A lone tyrosine, the only aromatic residue at the site, sits among alanines, leucines and charged side chains on a mostly helical patch of our target, a Halobacterial output domain-containing protein from Sphingomonadales.

The target sequence, which may be one domain of the full protein: MALEAEDIARIDALSRALKDSVEPASVAYALQRLVPDLTLRHCDASDVLEEPFRAVGGCDLHLLDTSGHCIRVTEDPAEATGILLAAKVPA

The starting design, a 63-residue minibinder: QSLEEMEAIVLEVLDVLEYLYKNYKKRAEENGDEASKRKARRIEKYLKKFYAMYEGIKELPQQ

The binder lays its first helix along this patch, with support from its second. Every structure and binding outcome here comes from computation rather than measurement. Each step makes a change or two in the best binder so far, which we call the reference.

Does the binder gain or lose affinity when we change Glu5 to Tyr and Arg42 to Tyr? Neither, according to the prediction. Tyr5 rests against the target's Glu6, ending a close approach of negative charges. Tyr42 trades a salt bridge with the target's Asp20 for hydrogen bonds to the backbone of Ala17, Lys19 and Asp20. Gains and losses may cancel, and the starting design remains the reference.

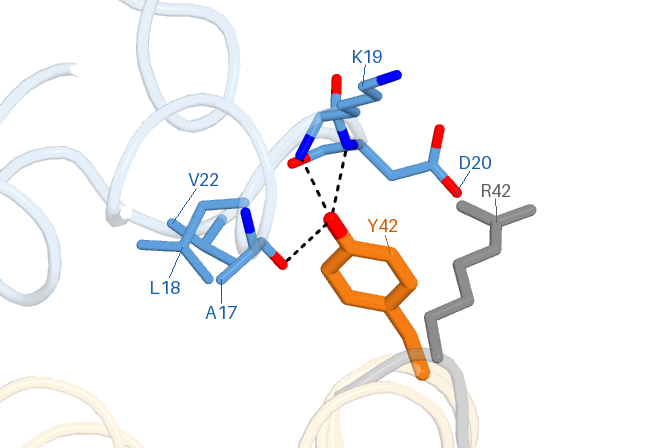
Arg42 to Tyr beside target residues Ala17 through Asp20, with the old side chain gray, the new one orange and the target's residues blue. These views use one predicted model apiece and draw its polar contacts as dashes; the text follows the consensus of the predictions, so the two can differ.

Is changing Val13 to Tyr and Tyr46 to Asp neutral for binding? No, it is predicted to be very detrimental, and we drop the pair. In the reference, Val13 fits against the target's Ala13 and Leu34, while Tyr46 lies on its Arg16 and Ala17. The variant cannot be placed reliably on the target. Tyrosine may be too bulky for the valine's spot, or aspartate may cover the surface poorly.

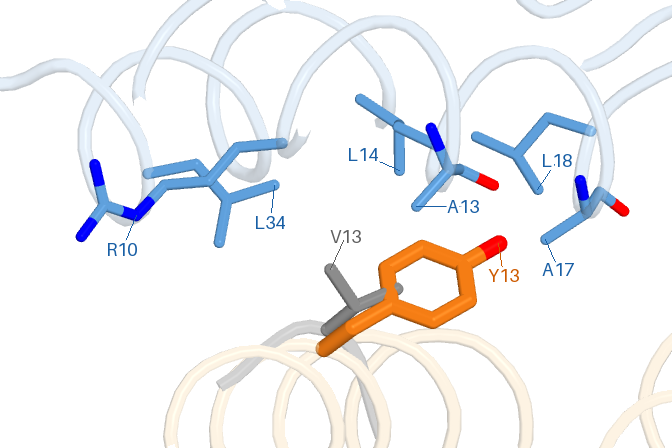
Val13 to Tyr, overlaid on the reference pose, near the target's Ala13, Leu14 and Leu34.

How would you describe the impact of Glu59 to Ala on binding? Negligible, in the prediction. This position lies late in the second helix, where neither side chain keeps in touch with the target. The binder's Leu17 slips away from the target's Leu18 at no apparent cost, and we keep Glu59.

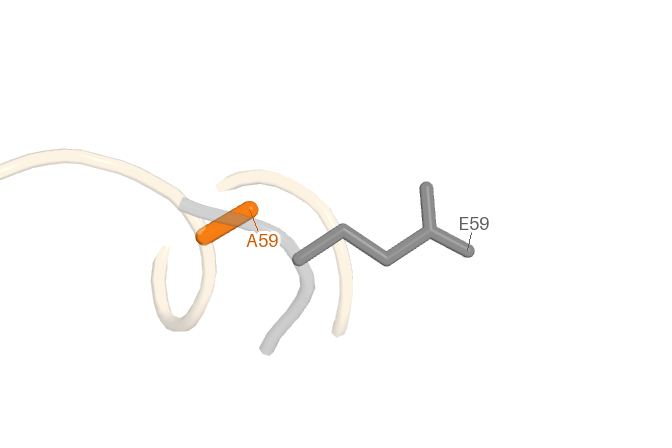
Glu59 to Ala, with no target residue near enough to draw.

Would Leu17 to Glu and Arg27 to Val make this a worse binder or a better one? Worse, by the prediction, so neither is kept. Leu17 had nonpolar company in the target's Ala17 and Leu18, and Arg27 formed a salt bridge with its Glu23. Burying a charge and removing an ion pair could both hurt, though the variant yields no dependable structure to check.

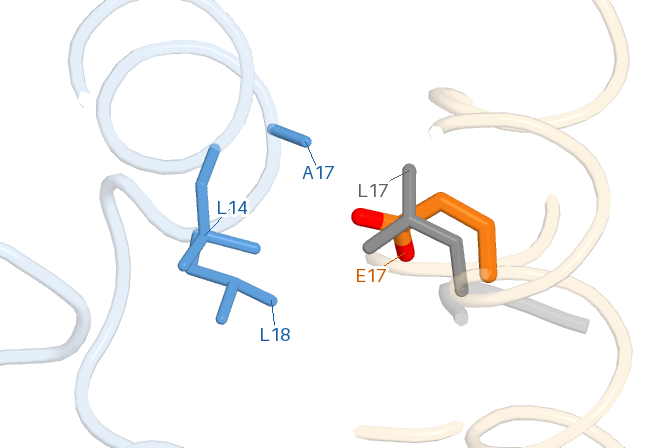
Leu17 to Glu, overlaid on the reference pose, near the target's Leu14, Ala17 and Leu18.

In which direction do Tyr19 to His and Tyr46 to Arg push binding? Sharply upward, in the prediction, and this variant becomes the reference. His19 leans on the target's Tyr29, as its predecessor did. On the second helix, Arg46 leaves the target's Arg16, keeps Ala17 and reaches the neighboring loop, lying along Lys19 despite their like charges and forming a salt bridge with Asp20.

Meanwhile, the binder's Arg42 loses its own bridge to that aspartate, and Phe50 settles onto the target's Ala17. A better fit around the loop is plausible, but the two changes arrive together and neither can claim the credit alone.

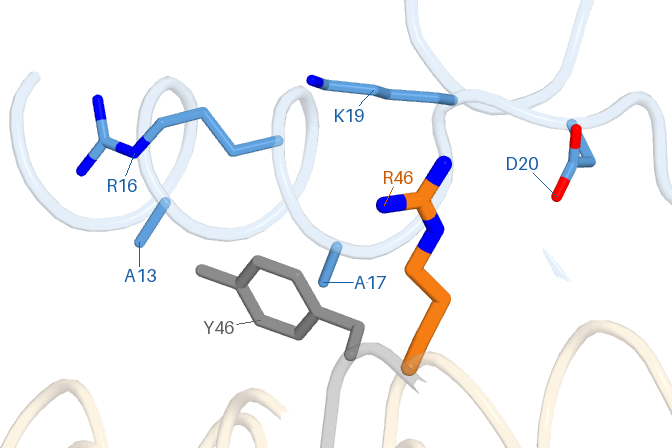
Tyr46 to Arg among the target's Arg16, Ala17, Lys19 and Asp20.

Does the Leu11 to Glu variant bind less well than the reference? No, it is expected to bind about as well. Although position 11 belongs to the first helix, neither leucine nor glutamate engages the target consistently, which probably explains why a new charge is tolerated. Leu11 stays.

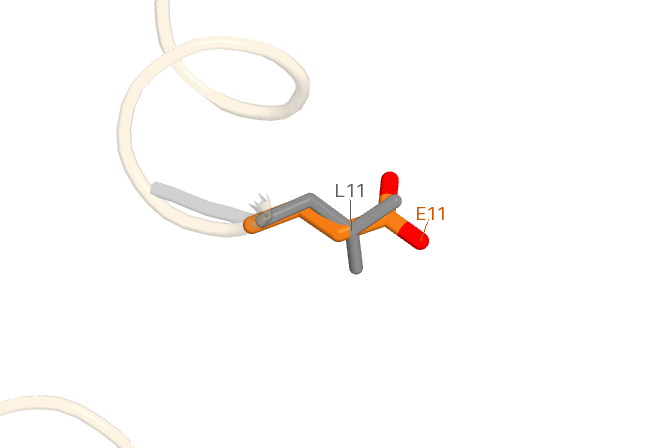
Leu11 to Glu, too far from the target for any of its residues to appear.

Could you tell me whether Ile9 to Val loses or gains affinity? It loses predicted affinity, so we retain isoleucine. Valine still touches the target's Ala9 and Arg10, but farther along the helix, Val13 parts from the target's Leu34 and Val16 from its Tyr29. Isoleucine's extra carbon may help seat the whole helix.

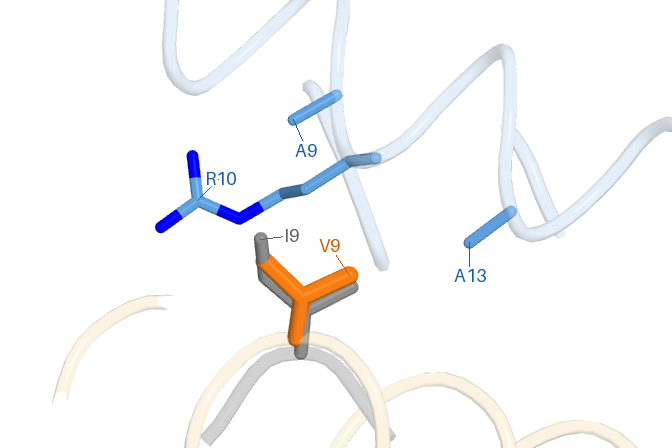
Ile9 to Val next to the target's Ala9, Arg10 and Ala13.

Is Pro61 to Ile a neutral change as far as binding goes? No, it is predicted to be highly beneficial, and Ile61 joins the reference. Neither residue has a lasting contact with the target, and the only addition, the binder's Gln1 against the target's Ala9, hardly explains so large a gain. Proline cannot donate a backbone hydrogen bond, so replacing it may steady the end of the second helix.

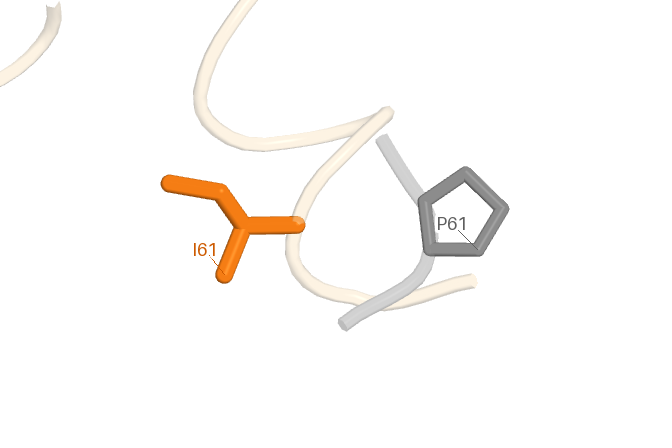
Pro61 to Ile, with the old binder overlaid on the new pose and no target residue nearby.

What is the impact of Gln1 to Arg together with His19 to Leu? Strongly negative for predicted binding, and both are discarded. Gln1 rested on the target's Ala9, whereas Arg1 only grazes that area. Leu19 keeps the contact with the target's Tyr29 and also presses on Arg33, which loses its salt bridge to the binder's Asp15. That broken bridge may be the cost, though the looser chain tip could contribute.

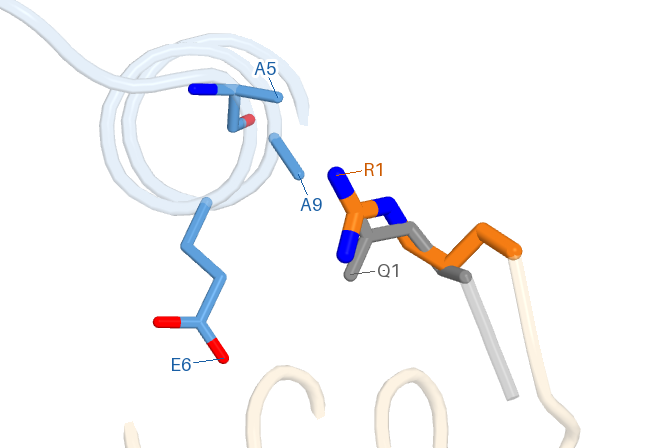
Gln1 to Arg near the target's Ala5, Glu6 and Ala9.

Hypothetically, would Tyr24 to Asn make binding worse or better? Far worse, the prediction says. Tyr24 reaches from the first helix to lie against the target's Glu23, hydrogen bonding to that residue's backbone and to Ser26. Asparagine is polar too, but seems too short to span the gap. A new salt bridge from the binder's Lys39 to the target's Glu23 does not make up the loss, so Tyr24 stays.

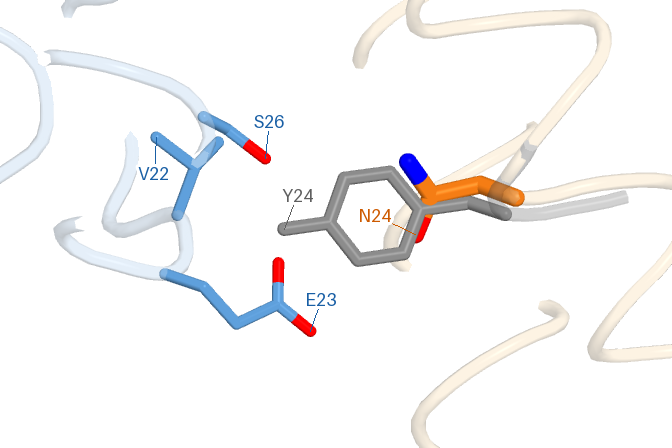
Tyr24 to Asn opposite the target's Val22, Glu23 and Ser26.

Which way do Asp15 to Tyr and Arg46 to Tyr move binding? Steeply downward, as computed, and the reference holds. The changes remove the aspartate that pairs with the target's Arg33 and the arginine that lies along its Ala17 and Lys19. No trustworthy pose emerges. This is another setback involving the Arg33 bridge, but it also reverses part of an earlier successful pair, so either change could be responsible.

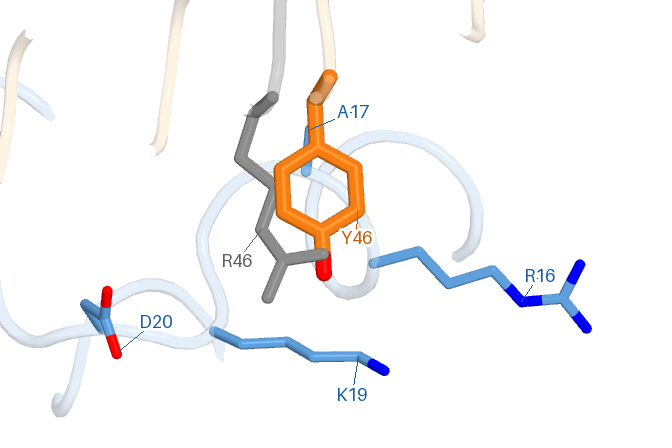
Arg46 to Tyr beside the target's Arg16, Ala17, Lys19 and Asp20.

Does a variant with Arg27 to Tyr and Arg46 to Val bind less well than the reference? No, its modelled binding is about equal, and we keep both arginines. Tyr27 lets go of the target's Glu23, but the binder's Lys39 takes over that salt bridge. Val46 holds the target's Ala17 and no longer sets a positive charge beside Lys19. Arg46 had already lost its bridge to the target's Asp20 in the reference, and it appears replaceable, at least in this pairing.

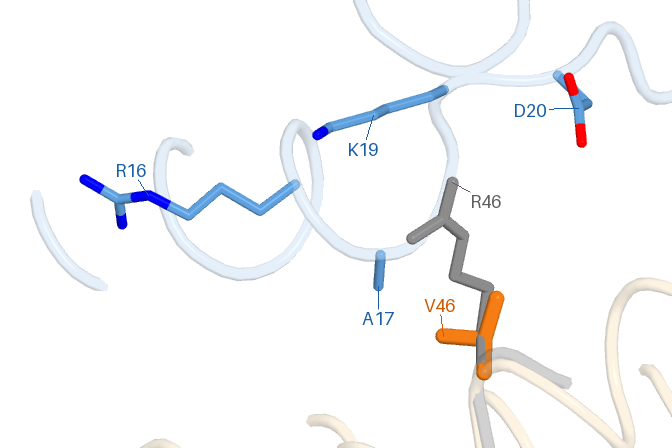
Arg46 to Val facing the target's Arg16, Ala17, Lys19 and Asp20.

Does Glu12 to His gain or lose affinity relative to the reference? It is predicted to lose affinity, and we set it aside. Glu12, on the first helix, forms a salt bridge with the target's Arg10. Histidine instead settles against the target's Leu34, which the binder's Val13 and Val16 both stop touching. It seems to give up a polar partner while disturbing its neighbors' packing.

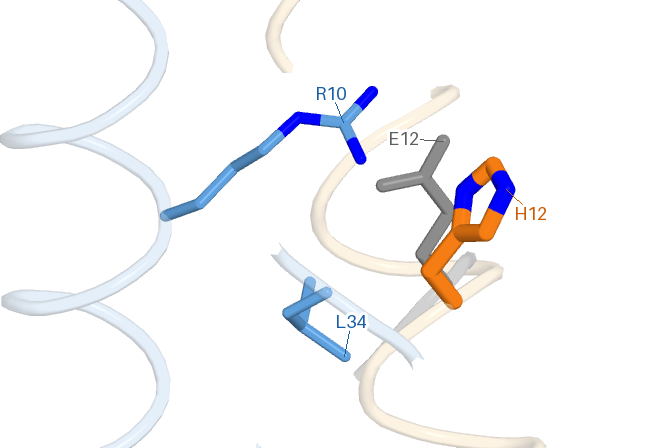
Glu12 to His with the target's Arg10 and Leu34.

Are Glu5 to Thr and Ala8 to Lys, taken together, neutral for binding? No, they are predicted to be beneficial, and both enter the reference. Neither position had a regular partner in the previous reference. Now Thr5 rests against the target's Glu6 and Lys8 forms a salt bridge with it. Offering that glutamate a positive charge while removing a negative one plausibly outweighs Lys8's closeness to the target's Arg10, though the two contributions cannot be separated.

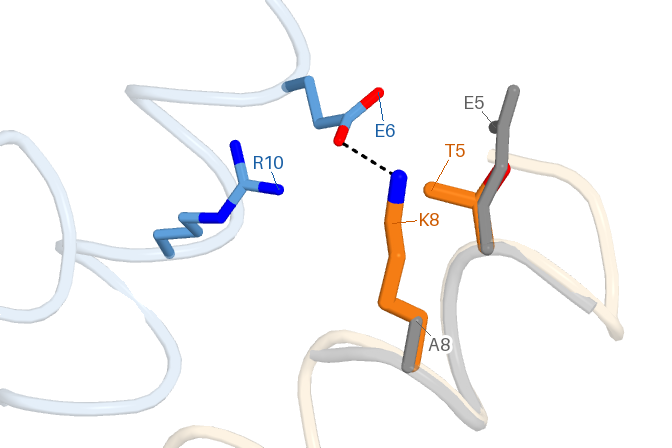
Glu5 to Thr and Ala8 to Lys near the target's Glu6 and Arg10.

How would you describe the effect of Val16 to Ser with Arg46 to Tyr? Very negative for predicted binding, so neither carries forward. Val16 nestles among the target's Tyr29, Ala30, Arg33 and Leu34, a setting likely to suit a small polar serine poorly. The variant's placement is uncertain, however, and Arg46, which lay along the target's Lys19, has again become tyrosine. We cannot blame serine alone.

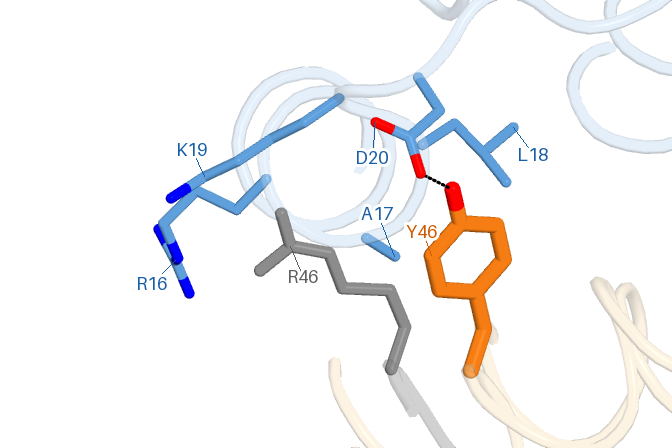
Arg46 to Tyr alongside target residues Arg16 through Asp20.

Would Gln1 to Ser and Glu12 to Asp leave the binder better or worse at binding? Neither, as modelled, and the reference stands. The shorter Asp12 still makes the salt bridge to the target's Arg10, which may be why little changes overall. Ser1 and Ile9 are out of contact with the target's Ala9, and Lys8 loses its bridge to the target's Glu6, all without a clear penalty.

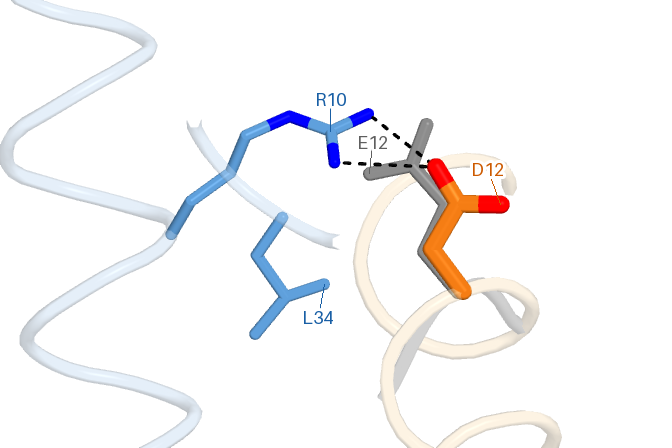
Glu12 to Asp beside the target's Arg10 and Leu34.

In which direction do Met6 to Gln and Glu12 to Gln push binding? Nowhere much: the prediction stays put, and so does the reference. Position 6 has no persistent target contact either way. Gln12 replaces the salt bridge to the target's Arg10 with a hydrogen bond, while Val13 loses touch with the target's Leu34. Alongside the aspartate and histidine results, this suggests that a polar link to Arg10 matters more than the charge itself.

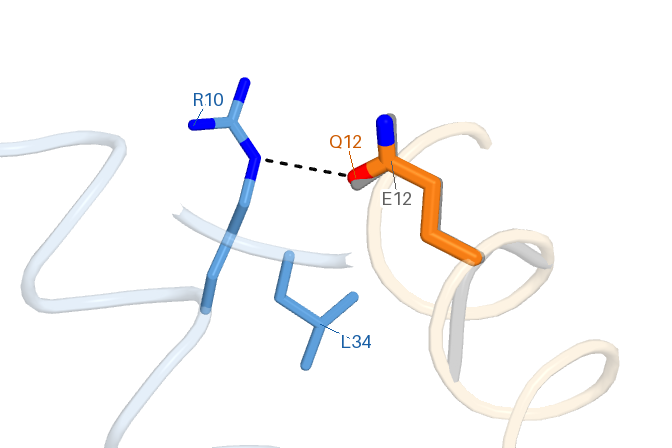
Glu12 to Gln near the target's Arg10 and Leu34.

The best design overall therefore carries Glu5 to Thr, Ala8 to Lys, Tyr19 to His, Tyr46 to Arg and Pro61 to Ile. It is predicted to bind far better than the starting design, and its interface is modelled with confidence.

Its sequence: QSLETMEKIVLEVLDVLEHLYKNYKKRAEENGDEASKRKARRIEKRLKKFYAMYEGIKELIQQ

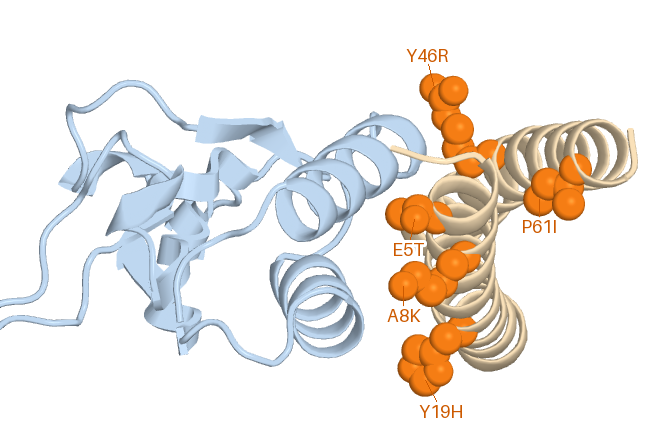
The final complex, with the target pale blue, the binder pale orange and the side chains that differ from the start as orange spheres.

For this target, the predictions favor a first helix with a nonpolar stripe. Ile9, Val13, Val16, Leu17 and Leu20 cover the target's alanines and leucines. Isoleucine beats valine at position 9, while the evidence for positions 13, 16 and 17 comes from paired changes, and Leu20 is untested.

Around that stripe, they favor matched polar partners: a long hydrogen-bonding tyrosine at 24 for the target's Glu23 and Ser26, an acid or glutamine at 12 for its Arg10, and probably an acid at 15 for its Arg33. Thr5 with Lys8 suits the target's Glu6, and His19 with Arg46 suits its Tyr29 and the loop around Lys19. Away from the interface, isoleucine is preferred to proline at 61.

The predictions argue against shortening Ile9 or Tyr24 and against histidine at 12. Less certainly, they warn against breaking the Asp15 salt bridge, returning tyrosine to 46, or putting bulky, polar or charged side chains into the nonpolar stripe.